# Side-chain swaps in a nanobody designed against ApaG

Target, the Co2+/Mg2+ efflux protein ApaG from Flavobacteriales (possibly one domain of it): MTTALNSGIIISVDSRYEEKFSNPIAKLYLFSYGIRIENKNEGAIQLISRYWKITDSNTHEREVKGEGVIGEKPIIKPGESYTYRSSCDFTTDMGKMSGYYVMKNLESGLNFNVEIPEFSLIVPYKLN

Starting binder, a 119-residue nanobody: QVQLVESGGGLVQAGGSLRLSCTASGRISSNLIVAWFRQAPGKEREFLATVYARGNSTYYMDSVKGRFTISRDKGKNTVYLQMDSLKPEDTAVYYCTAIWIGRGFEEYWGQGTQVTVSS

The target site combines helical K20 and F21, strand residues including L30, S32 and R85–D89, and loop residues including E18, N23, L28 and I70. Numbering is sequential along each chain, not by an antibody scheme. All structures and binding outcomes here are computed rather than measured.

Each trial is compared with the parent sequence, the best design up to that point. The first parent cannot be placed reliably on the target.

## The three binding loops

Upon T50D/R54F in CDR2, the complex is predicted to form less readily. The pair adds a negative charge and removes a positive one, but neither design docks reliably, and the swaps cannot be judged separately. Both are dropped.

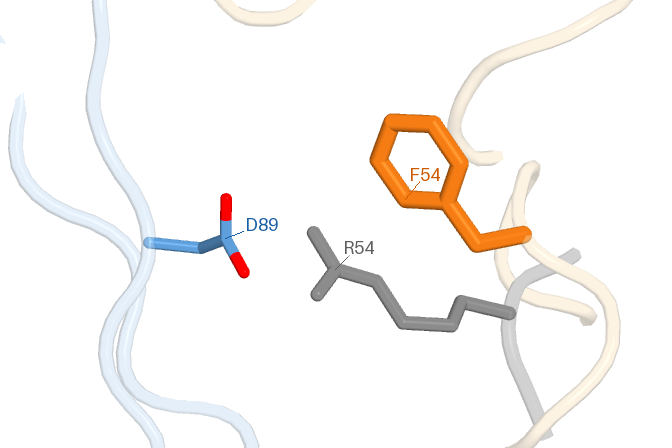
R54F near target D89, with the old side chain gray, the new one orange and target residues blue. These views use one predicted model apiece and draw its polar contacts as dashes; the text follows the consensus of the predictions, so the two can differ.

Under R103F in CDR3, predicted affinity holds about steady. Trading a charge for an aromatic ring leaves the binding mode unresolved, and the parent stays.

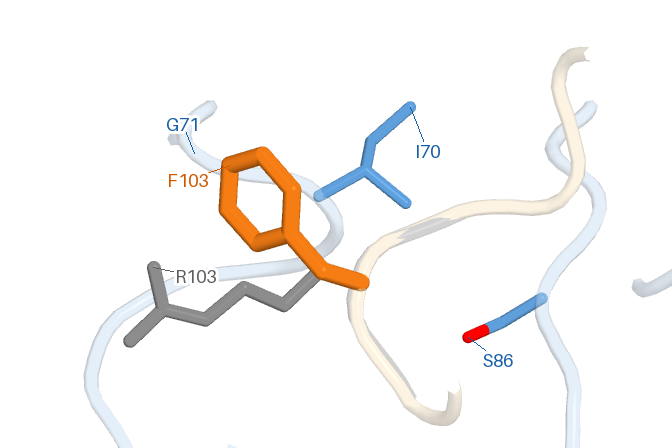
R103F with target I70, G71 and S86.

The I101G variant, also in CDR3, is expected to bind more weakly than the parent and is discarded. Glycine removes hydrophobic surface and loosens the backbone, though no dependable contacts show whether either matters.

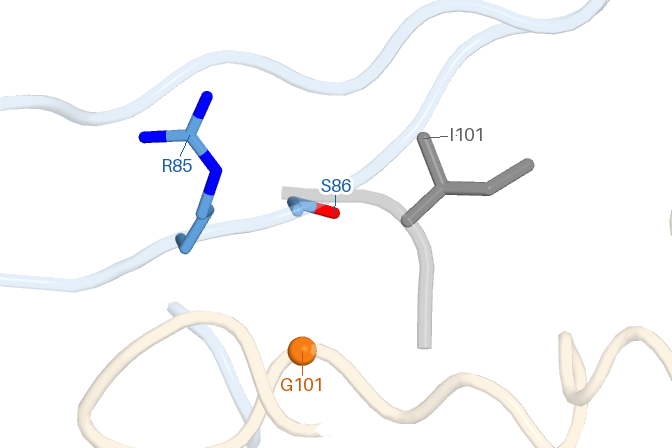
I101G with target R85 and S86, the old binder laid onto the new pose.

Upon I33L in CDR1, the modelled complex forms less readily. Leucine differs only in its branching, and with placement still uncertain, the loss is unexplained. I33 stays.

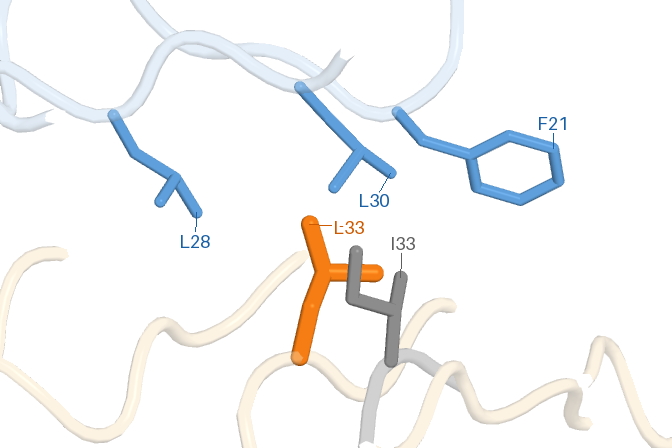
I33L with target F21, L28 and L30.

Under I33M, computed affinity is about unchanged. The flexible, unbranched methionine appears tolerated, but it does not settle the pose and is not kept.

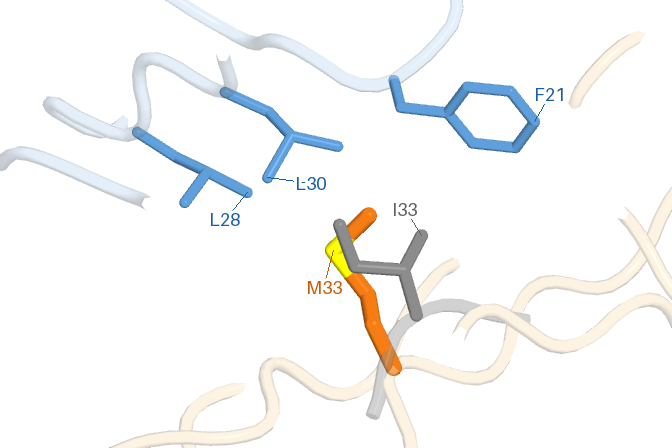
I33M with target F21, L28 and L30.

The Y52W variant, in CDR2, is predicted to bind more strongly and becomes the parent. The nanobody now takes a defined position, with W52 hydrogen-bonding to the backbone of target F21 and lying against target F21, S22, L28, L30 and D89. The indole probably suits this patch by pairing a broad nonpolar face with an NH donor.

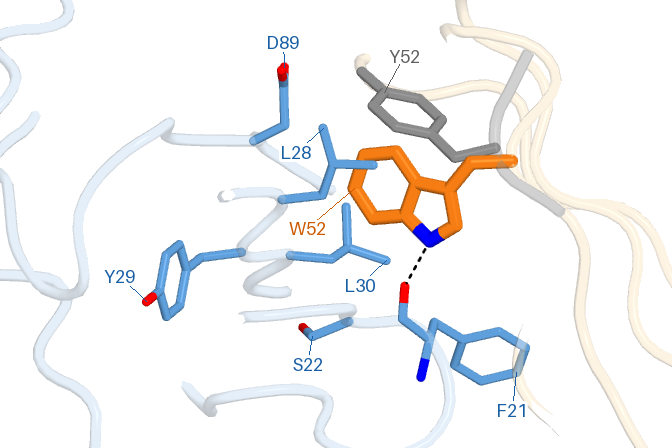
Y52W with target F21, S22, L28, L30 and D89.

Upon I33P/R54H, in CDR1 and CDR2, the complex is expected to form less readily. In the parent, I33 rests on target F21 and L30, and R54 forms a salt bridge with target D89. The variant has no reliable placement. Proline constrains the backbone and histidine is shorter and mostly neutral, so either could be responsible. Both are dropped.

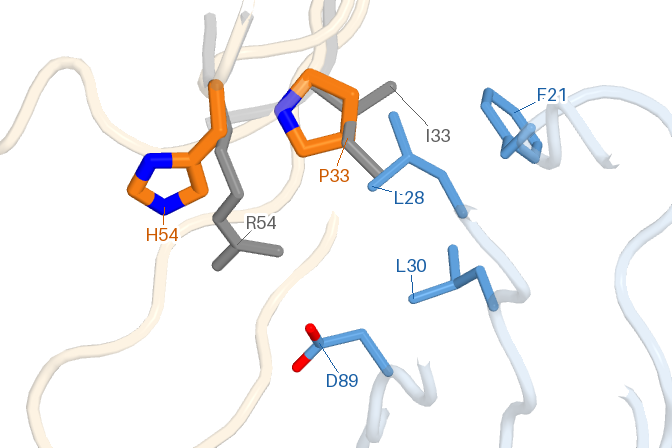
I33P/R54H with target F21, L28, L30 and D89, the variant laid onto the earlier design's pose.

## CDR3 and the R85–D89 strand

Under G102D, predicted affinity goes down and the swap is rejected. The parent's G102 hydrogen-bonds through its backbone to target S87, whereas the variant no longer docks convincingly. A side chain may crowd this close approach between the chains.

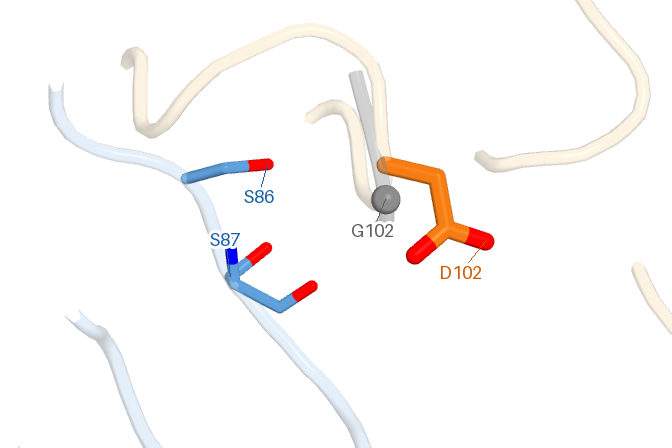
G102D with target S86 and S87.

The R103S variant is expected to bind more strongly and is carried forward. R103 only grazes target I70 and S86, and S103 only grazes S86, while binder T97 gains contact with target F21. Shedding a long, little-used side chain may let the loop settle, which would also fit the lack of gain from bulky phenylalanine.

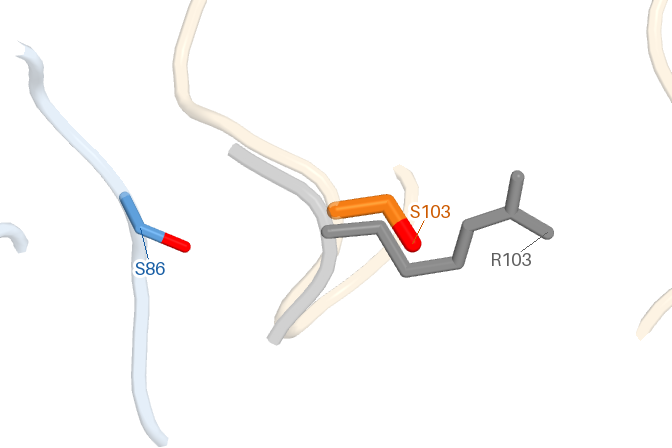
R103S with target S86.

## CDR2 and the edges of the site

Upon T50Y, the complex is predicted to form much less readily. T50 lightly brushes target K20, F21 and S22, and with tyrosine the defined pose disappears. The large ring probably lacks room beside this stretch of the target. T50 stays.

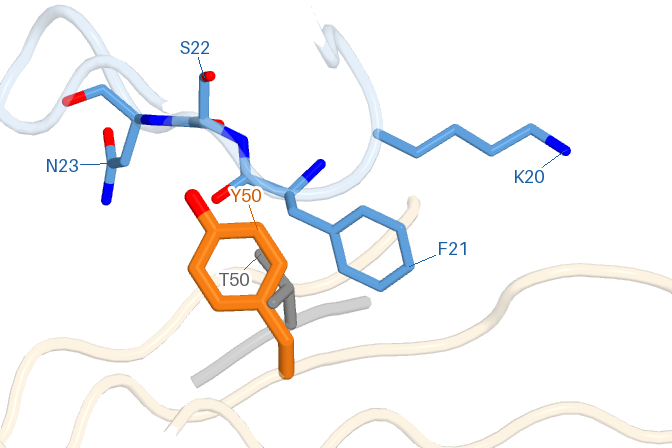
T50Y with target K20, F21, S22 and N23.

Under G55N/G104E, in CDR2 and CDR3, computed affinity goes up, and both swaps enter the parent. G55 has no lasting target contact, and N55 just reaches target L28. Position 104 trades glycine's backbone hydrogen bonds with target S86 and S87 for glutamate packing against target I70, presumably through its nonpolar stem. The backbone of binder S103 also gains a hydrogen bond to S86. Neither swap can be credited alone.

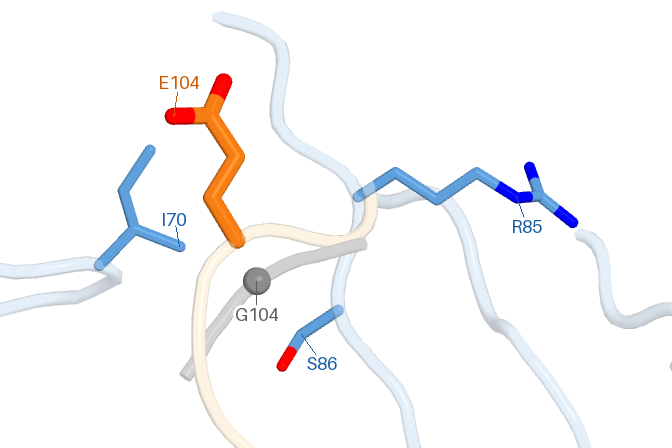
G104E with target I70, R85 and S86.

The T58A variant, in CDR2, is predicted to bind more strongly and is kept. Threonine and alanine make the same backbone hydrogen bond to target N23, but neighboring binder S57 now bonds to N23 too. The smaller side chain may let this segment fit the target loop more closely.

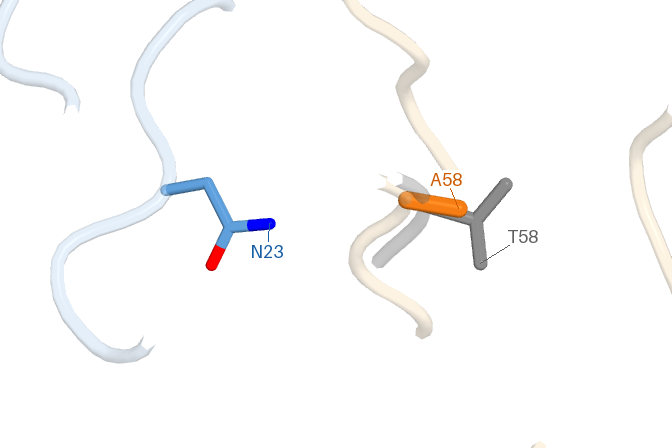
T58A with target N23.

## CDR3 across the target's strands

Upon I101S, the modelled complex forms far less readily, so I101 stays. Isoleucine lies against target L30 and D89, while serine offers only a hydrogen bond to D89. Together with the earlier glycine result, this suggests that the position needs nonpolar bulk, which a polar bond does not replace.

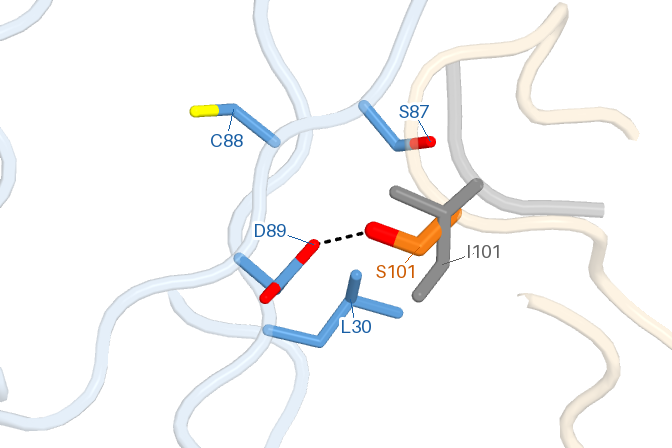
I101S with target L30, S87, C88 and D89.

Under I99K, predicted affinity goes down and the parent stands. I99 contacts target F21 and L30, but lysine keeps only F21. Binder E107 also loses its contact with F21, though binder F105 gains one with target S87. A charged, flexible chain probably fits this hydrophobic patch poorly.

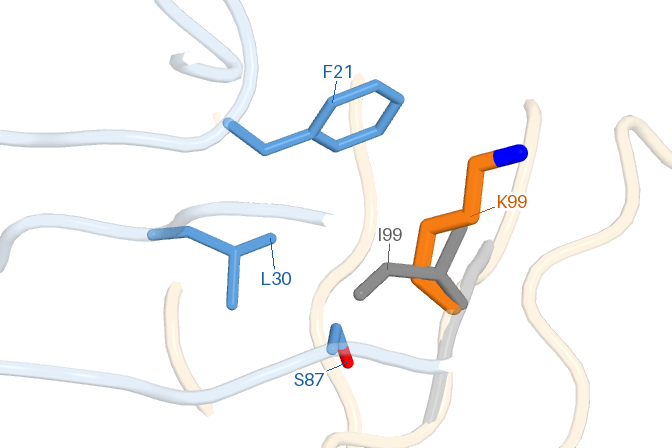
I99K with target F21, L30 and S87.

The F105Q variant is expected to bind more weakly and is not kept. Glutamine preserves the backbone hydrogen bond with target R85 and the packing against R85 and S86, but loses the ring's contacts with target E18 and S32. Binder E107 again leaves target F21. The broad ring seems to cover this surface better than an amide can.

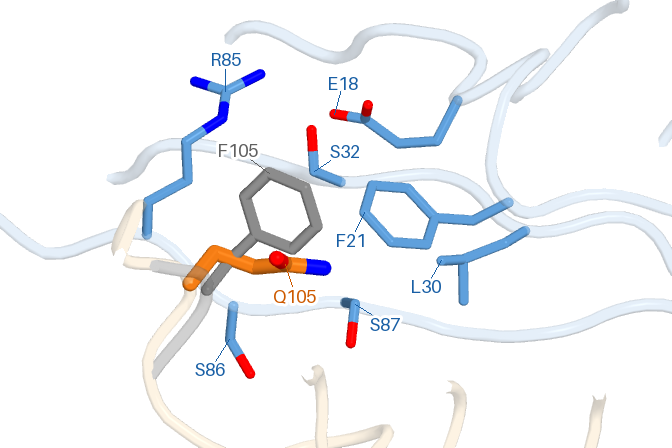
F105Q with target E18, F21, L30, S32, R85, S86 and S87.

Upon G102L, the complex is predicted to form much less readily, and the swap is dropped. Leucine keeps the main-chain pairing with target S87 and adds contact with target C88, but glycine's other backbone hydrogen bonds to S86 and S87 are lost. Since aspartate also fares worse, the position likely depends on glycine's small size or backbone freedom.

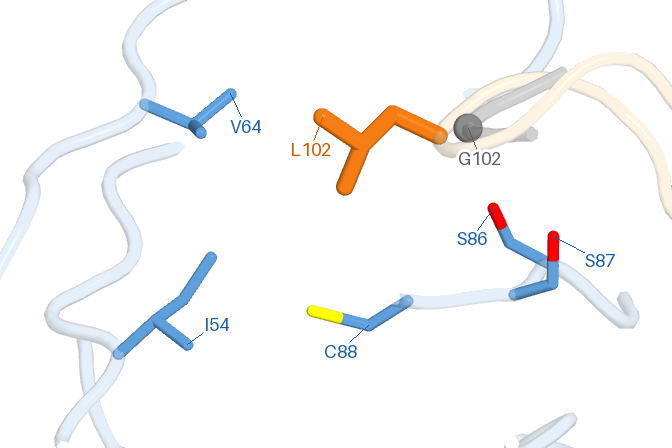
G102L with target I54, V64, S86, S87 and C88.

## The whole interface

The best design carries Y52W/G55N/T58A/R103S/G104E. Its predicted binding is far better than that of the start, although its modelled interface is only moderately certain.

Best sequence: QVQLVESGGGLVQAGGSLRLSCTASGRISSNLIVAWFRQAPGKEREFLATVWARNNSAYYMDSVKGRFTISRDKGKNTVYLQMDSLKPEDTAVYYCTAIWIGSEFEEYWGQGTQVTVSS

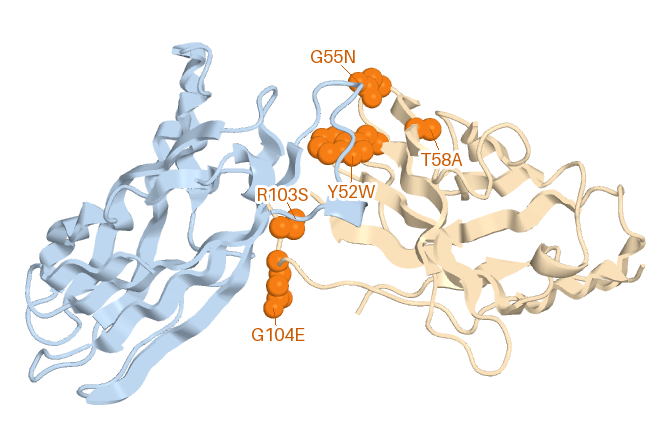
The whole final complex, with the target pale blue, the binder pale orange and side chains that differ from the start as orange spheres.

The predictions favor a nonpolar surround for target F21 and L30. Binder W52, I33 and I99 contact both, with A35, T97 and E107 beside F21 and I101 against L30. Tryptophan is preferred over tyrosine at 52, and hydrophobic side chains at 99 and 101. Framework F37 and F47 rest on target K20, though neither is tested.

Along the target's R85–S87 strand, the models favor backbone hydrogen bonding from CDR3, with glycine at 102, a small serine at 103 and an aromatic ring at 105. Alanine at 58 is favored near target N23. The R54 salt bridge to target D89 and the E104 contact with target I70 belong to the best design, but their individual worth is not isolated.

The predictions argue against a large ring at binder position 50, a positive charge at 99, a small or polar residue at 101 and glutamine at 105. They also disfavor giving position 102 a side chain, even one that adds a contact.